Designing a minibinder against bacterial thioredoxin peroxidase

The target is a bacterial thioredoxin peroxidase, with this sequence: MVLVTRPAPDFTAAAVLGNGEIVENFNFKKHTNGKATVVFFWPMDFTFVCPSELIAFDKRYEEFQKRGVEVVGVSFDSEFVHNAWRKTPVDKGGIGEVKYAMVADIKREIQQAYGIEHPEAGVALRGSFLIDKAGIVRHQVGERSAAGS

The starting minibinder has this sequence: LKLKIKAKNNYAKLQILINFLDLFAQGKLKKAKKSLKNFVEDKKGYKELEKKIKKIEKGDISYKEYKDFMKEILDMAYDLFIDIMISSIDEELN

This is the structural model for those sequences.
């Protein structure tokens, strides 16, 4: 599903914040507070390939921050698995203490709303959504998506 | 491993790397290597790629060496991806 030109779906779920705090009621719209946002998805924590994307966003986090852009990551894993991954060193397959929030899409409602769910595997496809200050999706890149990429 | 990809912009460079990674993931190692041949600027980098691909084909590669190779390619791709994202932010939101 293409969301470009449409409102980004709002959501509420548990999350681990960039400061390491686990919260039960992370709300996307309230967290971003009128800022532009990048929301990105990956299939599963603790896989061999996934860490590179999360680490890349963290390495360049200050470039987003300087532009007033929030970064929010999402997978179906629990906030406790997210937290464990953050506490795992990069050289041991972890991601380190990334500076952005990691949201637990346990019910898979967020990946479904963003149209990024794998039809058979029930995990998110890799995808990134650039959302402006008005909450409108301006750009999206998805796995196996040729349109707009 | 350091590959300098010759292309007109960062989007084109990223598509070249994605195509390589897709072929590589399918086990099509010779096709993956060939897909980069005309796009790598420096011969030294391409020769290093060839050597690593041959080691993988022969099974003469440790798990650590394989992980380091994959990480190097993925890191290049994601650096380009973030560059493109930042450019999009500058164009779309400013």

All structures here are predicted, and every outcome comes from scoring their interfaces rather than from measurement.

The first design carries F81N, D90W and E92D, all in the binder's fourth helix, and comes out behind the starting sequence in the prediction. F81 rests against the target's F57, S128 and V141. Asparagine hydrogen-bonds to target S128 and H139 but no longer reaches F57. W90 gives up a salt bridge to target R67, while position 92 stays peripheral. The new hydrogen bonds may not repay the lost packing and charge pairing. The starting sequence remains the working design.

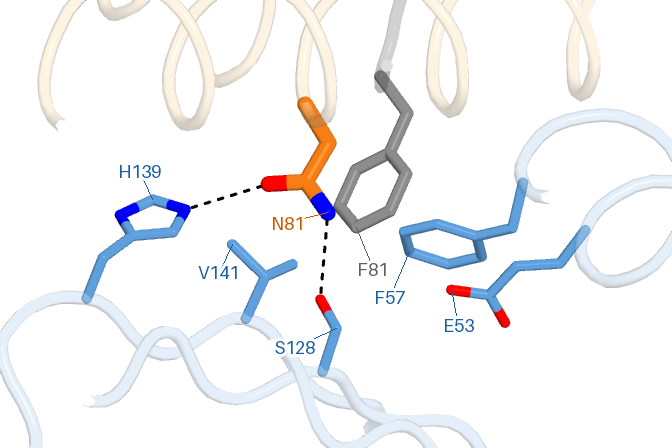
F81N beside target F57, S128, H139 and V141, with the old side chain gray, the new one orange and target residues blue. Dashes in these pictures mark polar contacts in a single prediction; the text goes by what most predictions agree on, which may be fewer bonds.

With L74Y, D75N and D79Y, the next design is far inferior by the score. In the working design, L74 lies against target V49, D75 hydrogen-bonds to target S52, and D79 only grazes target R60. The variant cannot be placed reliably on the target, so its contacts offer no explanation.

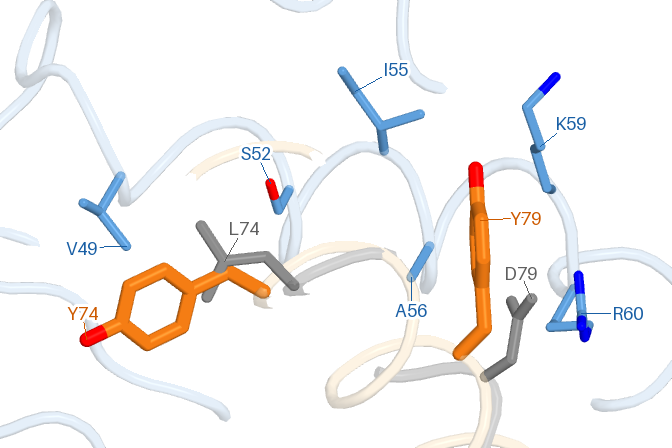
D79Y and L74Y with target V49, S52, A56 and R60.

Combining F81Q, D83K and L93V is predicted to be strongly deleterious. No dependable binding arrangement emerges. The old contacts suggest possible costs: the aromatic ring against target F57 disappears, a positive lysine replaces the aspartate paired with target R60, and the side chain meeting target D132 is shortened.

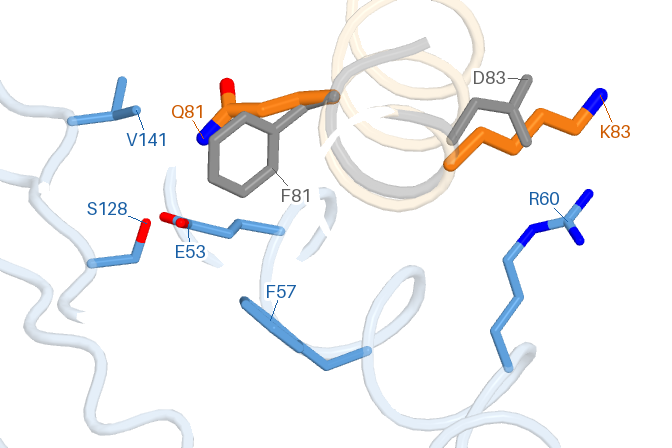
F81Q and D83K with target F57, R60, S128 and V141.

The set K67E, F81E, I86V and S88D is expected to hurt. E81 hydrogen-bonds to target S128 but brings its negative charge close to target E53, a plausible source of repulsion. The smaller V86 touches target R67 in place of E63 and F64. E67 retains the contact with target F48, and D88 settles against target H139.

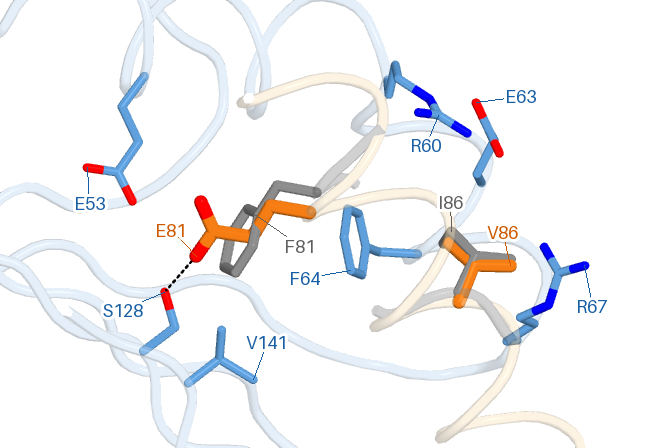
F81E and I86V with target E53, E63, F64, R67 and S128.

A design with Q26E, D79G and I82V comes out ahead in the prediction. V82 fills the same site as isoleucine, among target A56, F57, R60 and F64. Position 79 remains at the margin, and E26, in the first helix, has no consistent target contact. Binder D83 and I86 now lean on target R60, although F81 loses target F57. Smaller side chains at 79 and 82 may let the helix settle better against R60, but their effects cannot be separated. All three substitutions enter the working design.

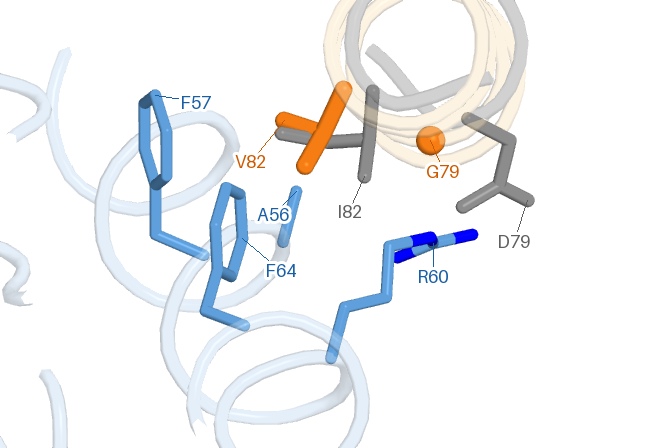
I82V and D79G with target A56, F57, R60 and F64.

Adding F81K and M85I is predicted to be beneficial. F81, which by now rests only on target V141, gives way to a lysine that forms salt bridges with target E53 and E143. I85 covers the same hydrophobic patch as methionine, made of target V38, F57 and F64. A positive charge between acidic residues is a likely contributor, though the less flexible isoleucine could also matter. Both substitutions are carried forward.

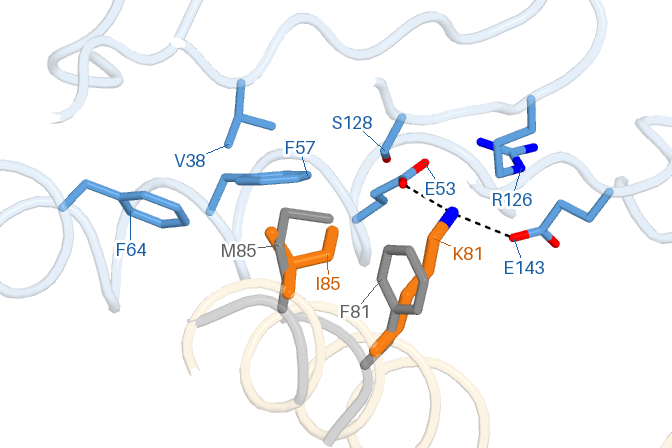
M85I and F81K with target V38, E53, F57, F64 and E143.

Next come M70V, D75L, Y78N and G79E, which leave the design far behind in the prediction. Y78 spreads across target V49, S52, E53 and R126. The short asparagine hydrogen-bonds to S52 but reaches neither V49 nor R126. L75 cannot make the aspartate's hydrogen bond to target S52, while V70 still meets target F48 and E79 stays marginal. Losing the ring and the aspartate probably outweighs the new contacts from binder Y11 and S88 to target H139.

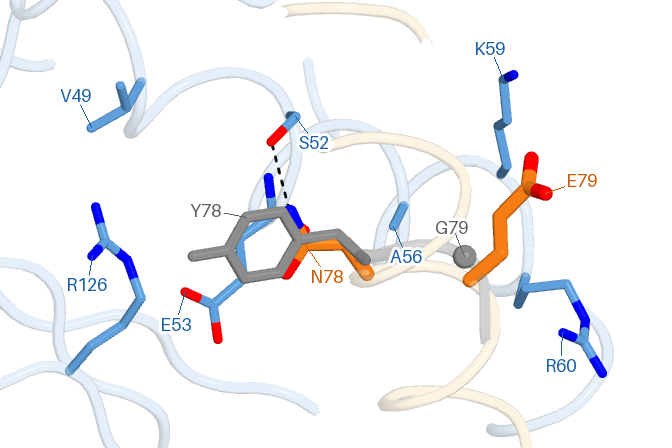
Y78N and G79E with target V49, S52, E53, R60 and R126.

Together, M70I, I86K and S88Q are expected to hurt considerably. I86 sits against target R60, F64 and R67, and lysine leaves them to pair with target E63. I70 keeps target F48, and Q88 reaches target H139. The packing of Y78 on target V49 and of D90 on target R67 also drops away. A salt bridge at 86 seems a poor exchange for nonpolar contact with F64.

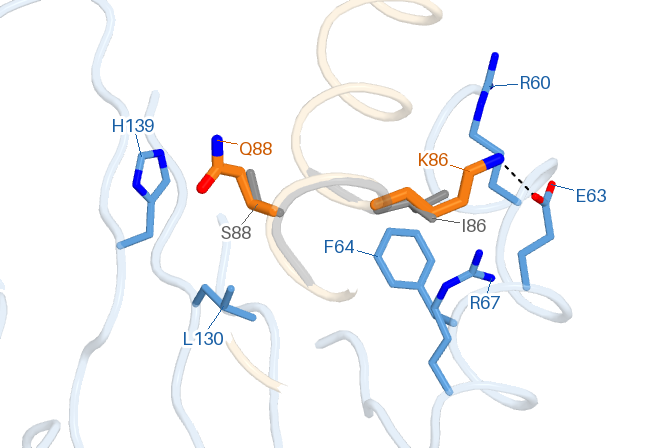
I86K and S88Q with target R60, E63, F64, R67 and H139.

The design bearing L74F, D75V, K81E and L93R is markedly inferior by the score. Reversing the charge at 81 removes the salt bridges to target E53 and E143 and sets one acid beside another. V75 loses the hydrogen bond to target S52, and F74 keeps target V49 but not F48. R93 turns from target L130 and D132 toward R67. Repulsion from E53 is a reasonable suspect among several.

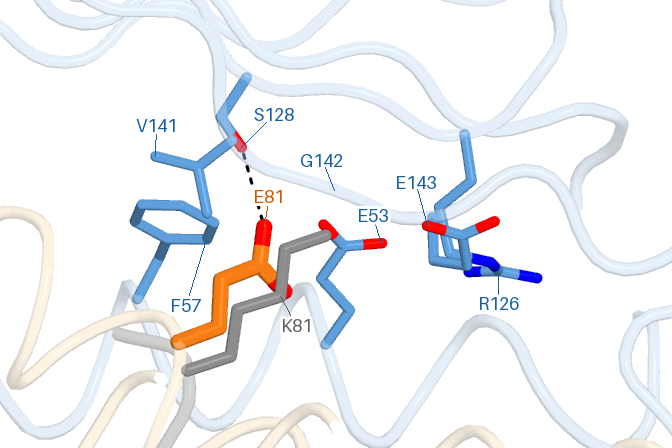
K81E with target E53, R126, S128 and E143.

Pairing K81R with V82L is predicted to be deleterious. The direct contacts do not explain why: arginine still bridges to target E53 and E143, and leucine has the same neighbors as valine. Elsewhere, binder L74, D83 and D90 lose their packing against target F48, R60 and R67, respectively. The bulkier side chains may disturb how the helix lies along the surface.

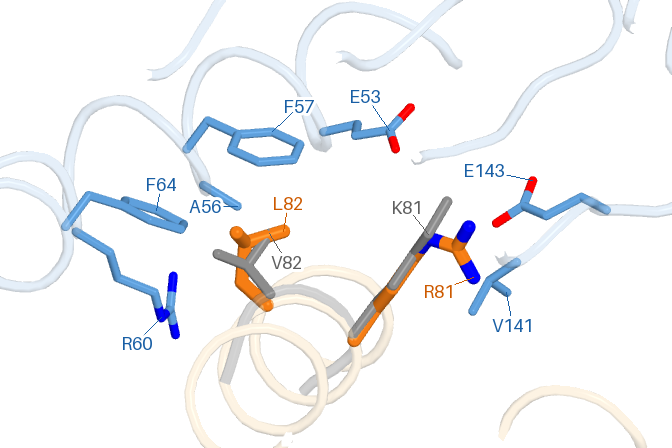
V82L and K81R with target E53, A56, F57, F64 and E143.

With K67I, V82I and I86F, the design comes out behind in the prediction. I67 lets go of target F48, I82 keeps the valine's partners, and F86 adds target E63 to its neighbors. K81 and S88 gain contacts on the target's strands, but Y78, D83 and D90 lose packing against target V49, R60 and R67. Extra bulk at 82 and 86 may again compromise the overall fit.

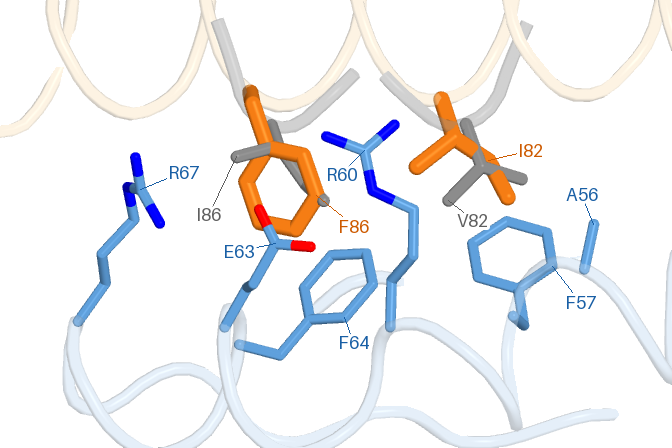
I86F and V82I with target F57, R60, E63, F64 and R67.

The substitutions Y78T, I89R and E92K are expected to do substantial harm. The variant's position on the target is uncertain, so only the old contacts can guide us. Threonine removes the broad ring at 78. Arginine puts a charge where I89 nestles among target F64, R67, V69 and L130, and K92 reverses the charge that pairs with target R138. Any of these could contribute.

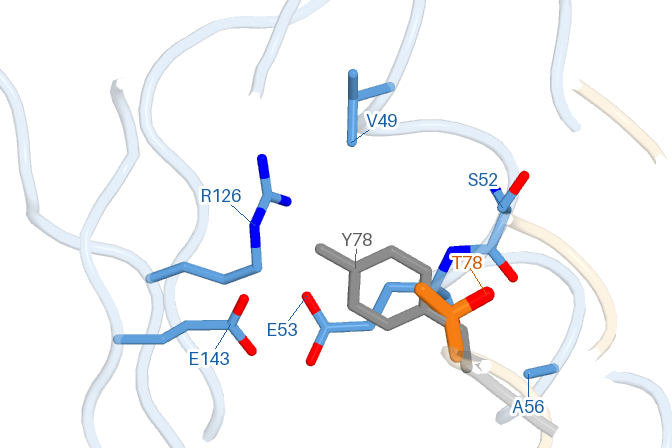
Y78T, laid onto the working design's pose, with target V49, S52, E53 and R126.

A design with V82I and I89E falls far behind in the prediction, again without a trustworthy model of the complex. The starting sequence accommodates isoleucine at 82, so suspicion falls mainly on E89. Burying a carboxylate beside target F64, V69 and L130 would strip away its water, a cost that nearby target R67 may not offset.

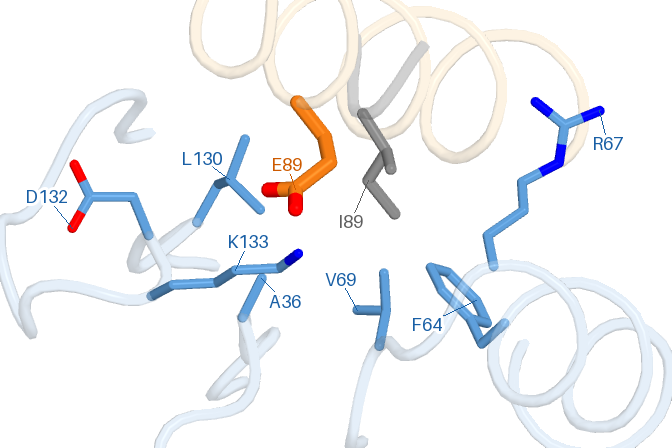
I89E with target F64, R67, V69 and L130.

Introducing K67I, D75S and L93V gives a design that is greatly inferior by the score. The original residues span the fourth helix's contact face, with K67 on target F48, D75 bonded to target S52, and L93 against target L130 and D132. Weakening these together could loosen the helix, but the prediction yields no reliable placement with which to check.

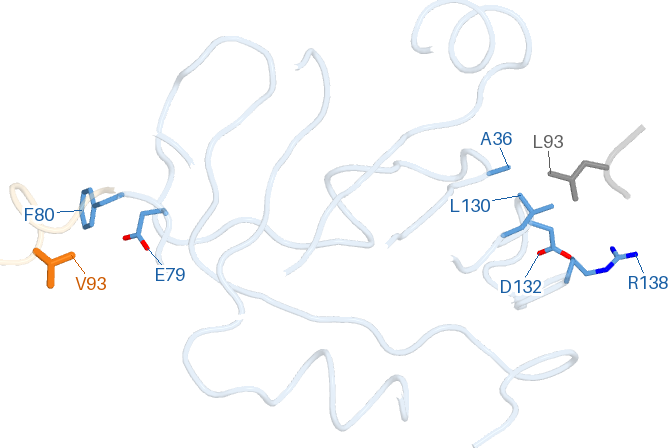
L93V, overlaid on the working design's pose, with target L130, D132 and R138.

The combination of F69N, M70K, Y78F and S87D is expected to help. F78 gives up the tyrosine's hydrogen bond to target R126 yet still covers target V49, S52, E53 and R126, suggesting that the ring matters more than the hydroxyl. K70 meets target F48 as methionine does, and neither N69 nor D87 makes lasting target contact. In the binder's first helix, Y11, L14 and I18 now gather around target V141. This wider interface may explain the gain, though it cannot be traced to one substitution. All four join the working design.

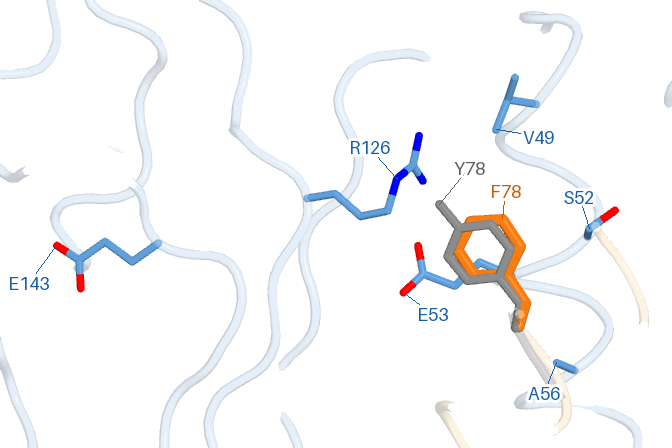
Y78F with target V49, S52, E53 and R126.

The pair I86E and I89Y is predicted to be highly deleterious. E86 forms salt bridges with target R60 and R67 but lies near the like-charged target E63. Y89 leaves target F64 and R67, reaches A36 and V38, and hydrogen-bonds to the target backbone at T37 and I131. The binder shifts, and K67, L74 and D83 lose packing on target F48, V49 and R60. The new local bonds appear to come at the expense of the wider fit.

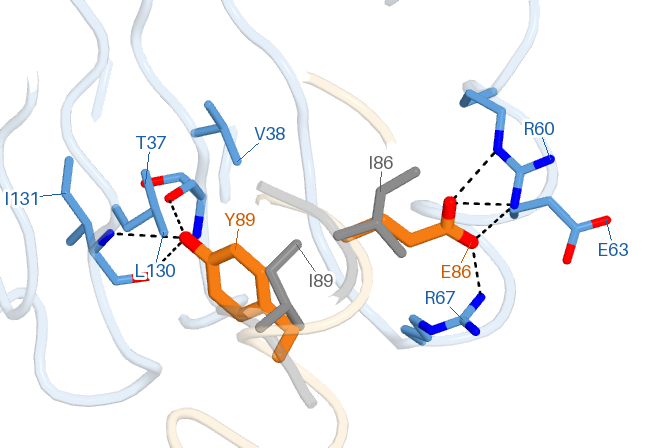
I89Y and I86E with target T37, R60, E63, R67 and I131.

With L74I, D75P, I85L and L93G, the design finishes far behind in the prediction. I74 slips off target V49, P75 loses the hydrogen bond to target S52, and G93 has no side chain to offer target L130 and D132. L85 preserves the contacts with target V38 and F57. Proline and glycine also tend to destabilize helices, which may compound the losses.

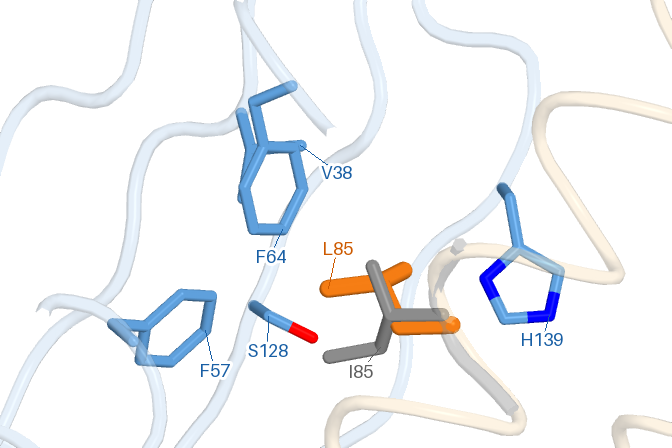
I85L with target V38, F57 and F64.

A design carrying I18T and I86D is far inferior by the score. T18 contacts target E143 instead of V141. D86 pairs with target R67 but sits near the negative target E63 and gives up the isoleucine's packing. The binder moves, and Y11, K67 and D83 no longer rest on target V141, F48 and R60. Both substitutions make a hydrophobic contact residue polar, and either could be responsible.

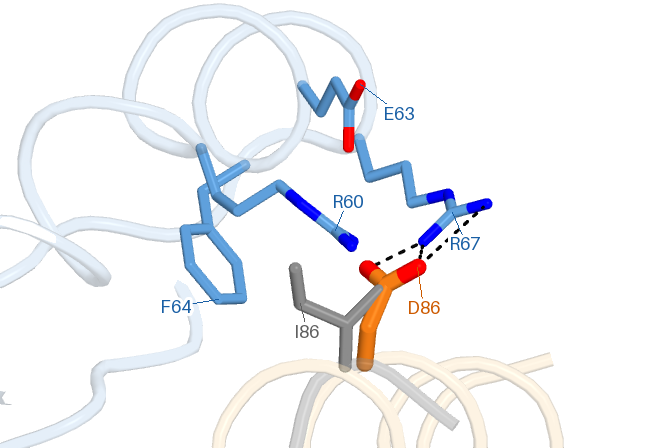
I86D with target R60, E63, F64 and R67.

The best design overall carries Q26E, F69N, M70K, Y78F, D79G, F81K, I82V, M85I and S87D. It comes out far ahead of the start in the prediction, with a confidently modelled interface. Its sequence is: LKLKIKAKNNYAKLQILINFLDLFAEGKLKKAKKSLKNFVEDKKGYKELEKKIKKIEKGDISYKEYKDNKKEILDMAFGLKVDIIIDSIDEELN

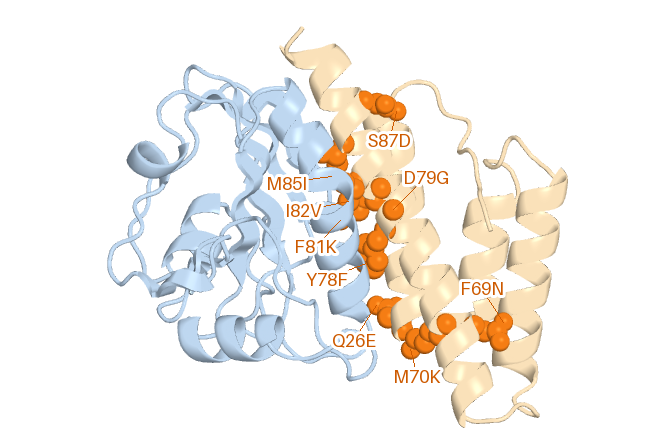
The final complex, with the target pale blue, the binder pale orange and side chains that differ from the start as orange spheres.

Against this target, the predictions favor a helix with a row of moderately sized hydrophobic side chains. Binder V82, I85, I86 and I89 cover the surface formed by target V38, F57, F64, V69 and L130. An aromatic ring at 78 spans target V49, S52, E53 and R126 and appears not to need a hydroxyl. Toward one end, L74 meets target V49 and the lysines at 67 and 70 meet target F48. At the other, L93 reaches target L130 and D132. Y11, L14 and I18 add a second patch around target V141.

Around this core, the predictions favor matched polar partners: lysine at 81 for target E53, and aspartates at 75, 83 and 90 for target S52, R60 and R67. They disfavor an acid at 81, charged or aromatic residues at 86 and 89, more bulk than valine at 82, small polar residues at 78, and replacement of D75 or L93. Because every design changes several positions, these preferences are inferred from recurring patterns. Across them, a new hydrogen bond or salt bridge seldom improves predicted binding when the hydrophobic core loses its fit.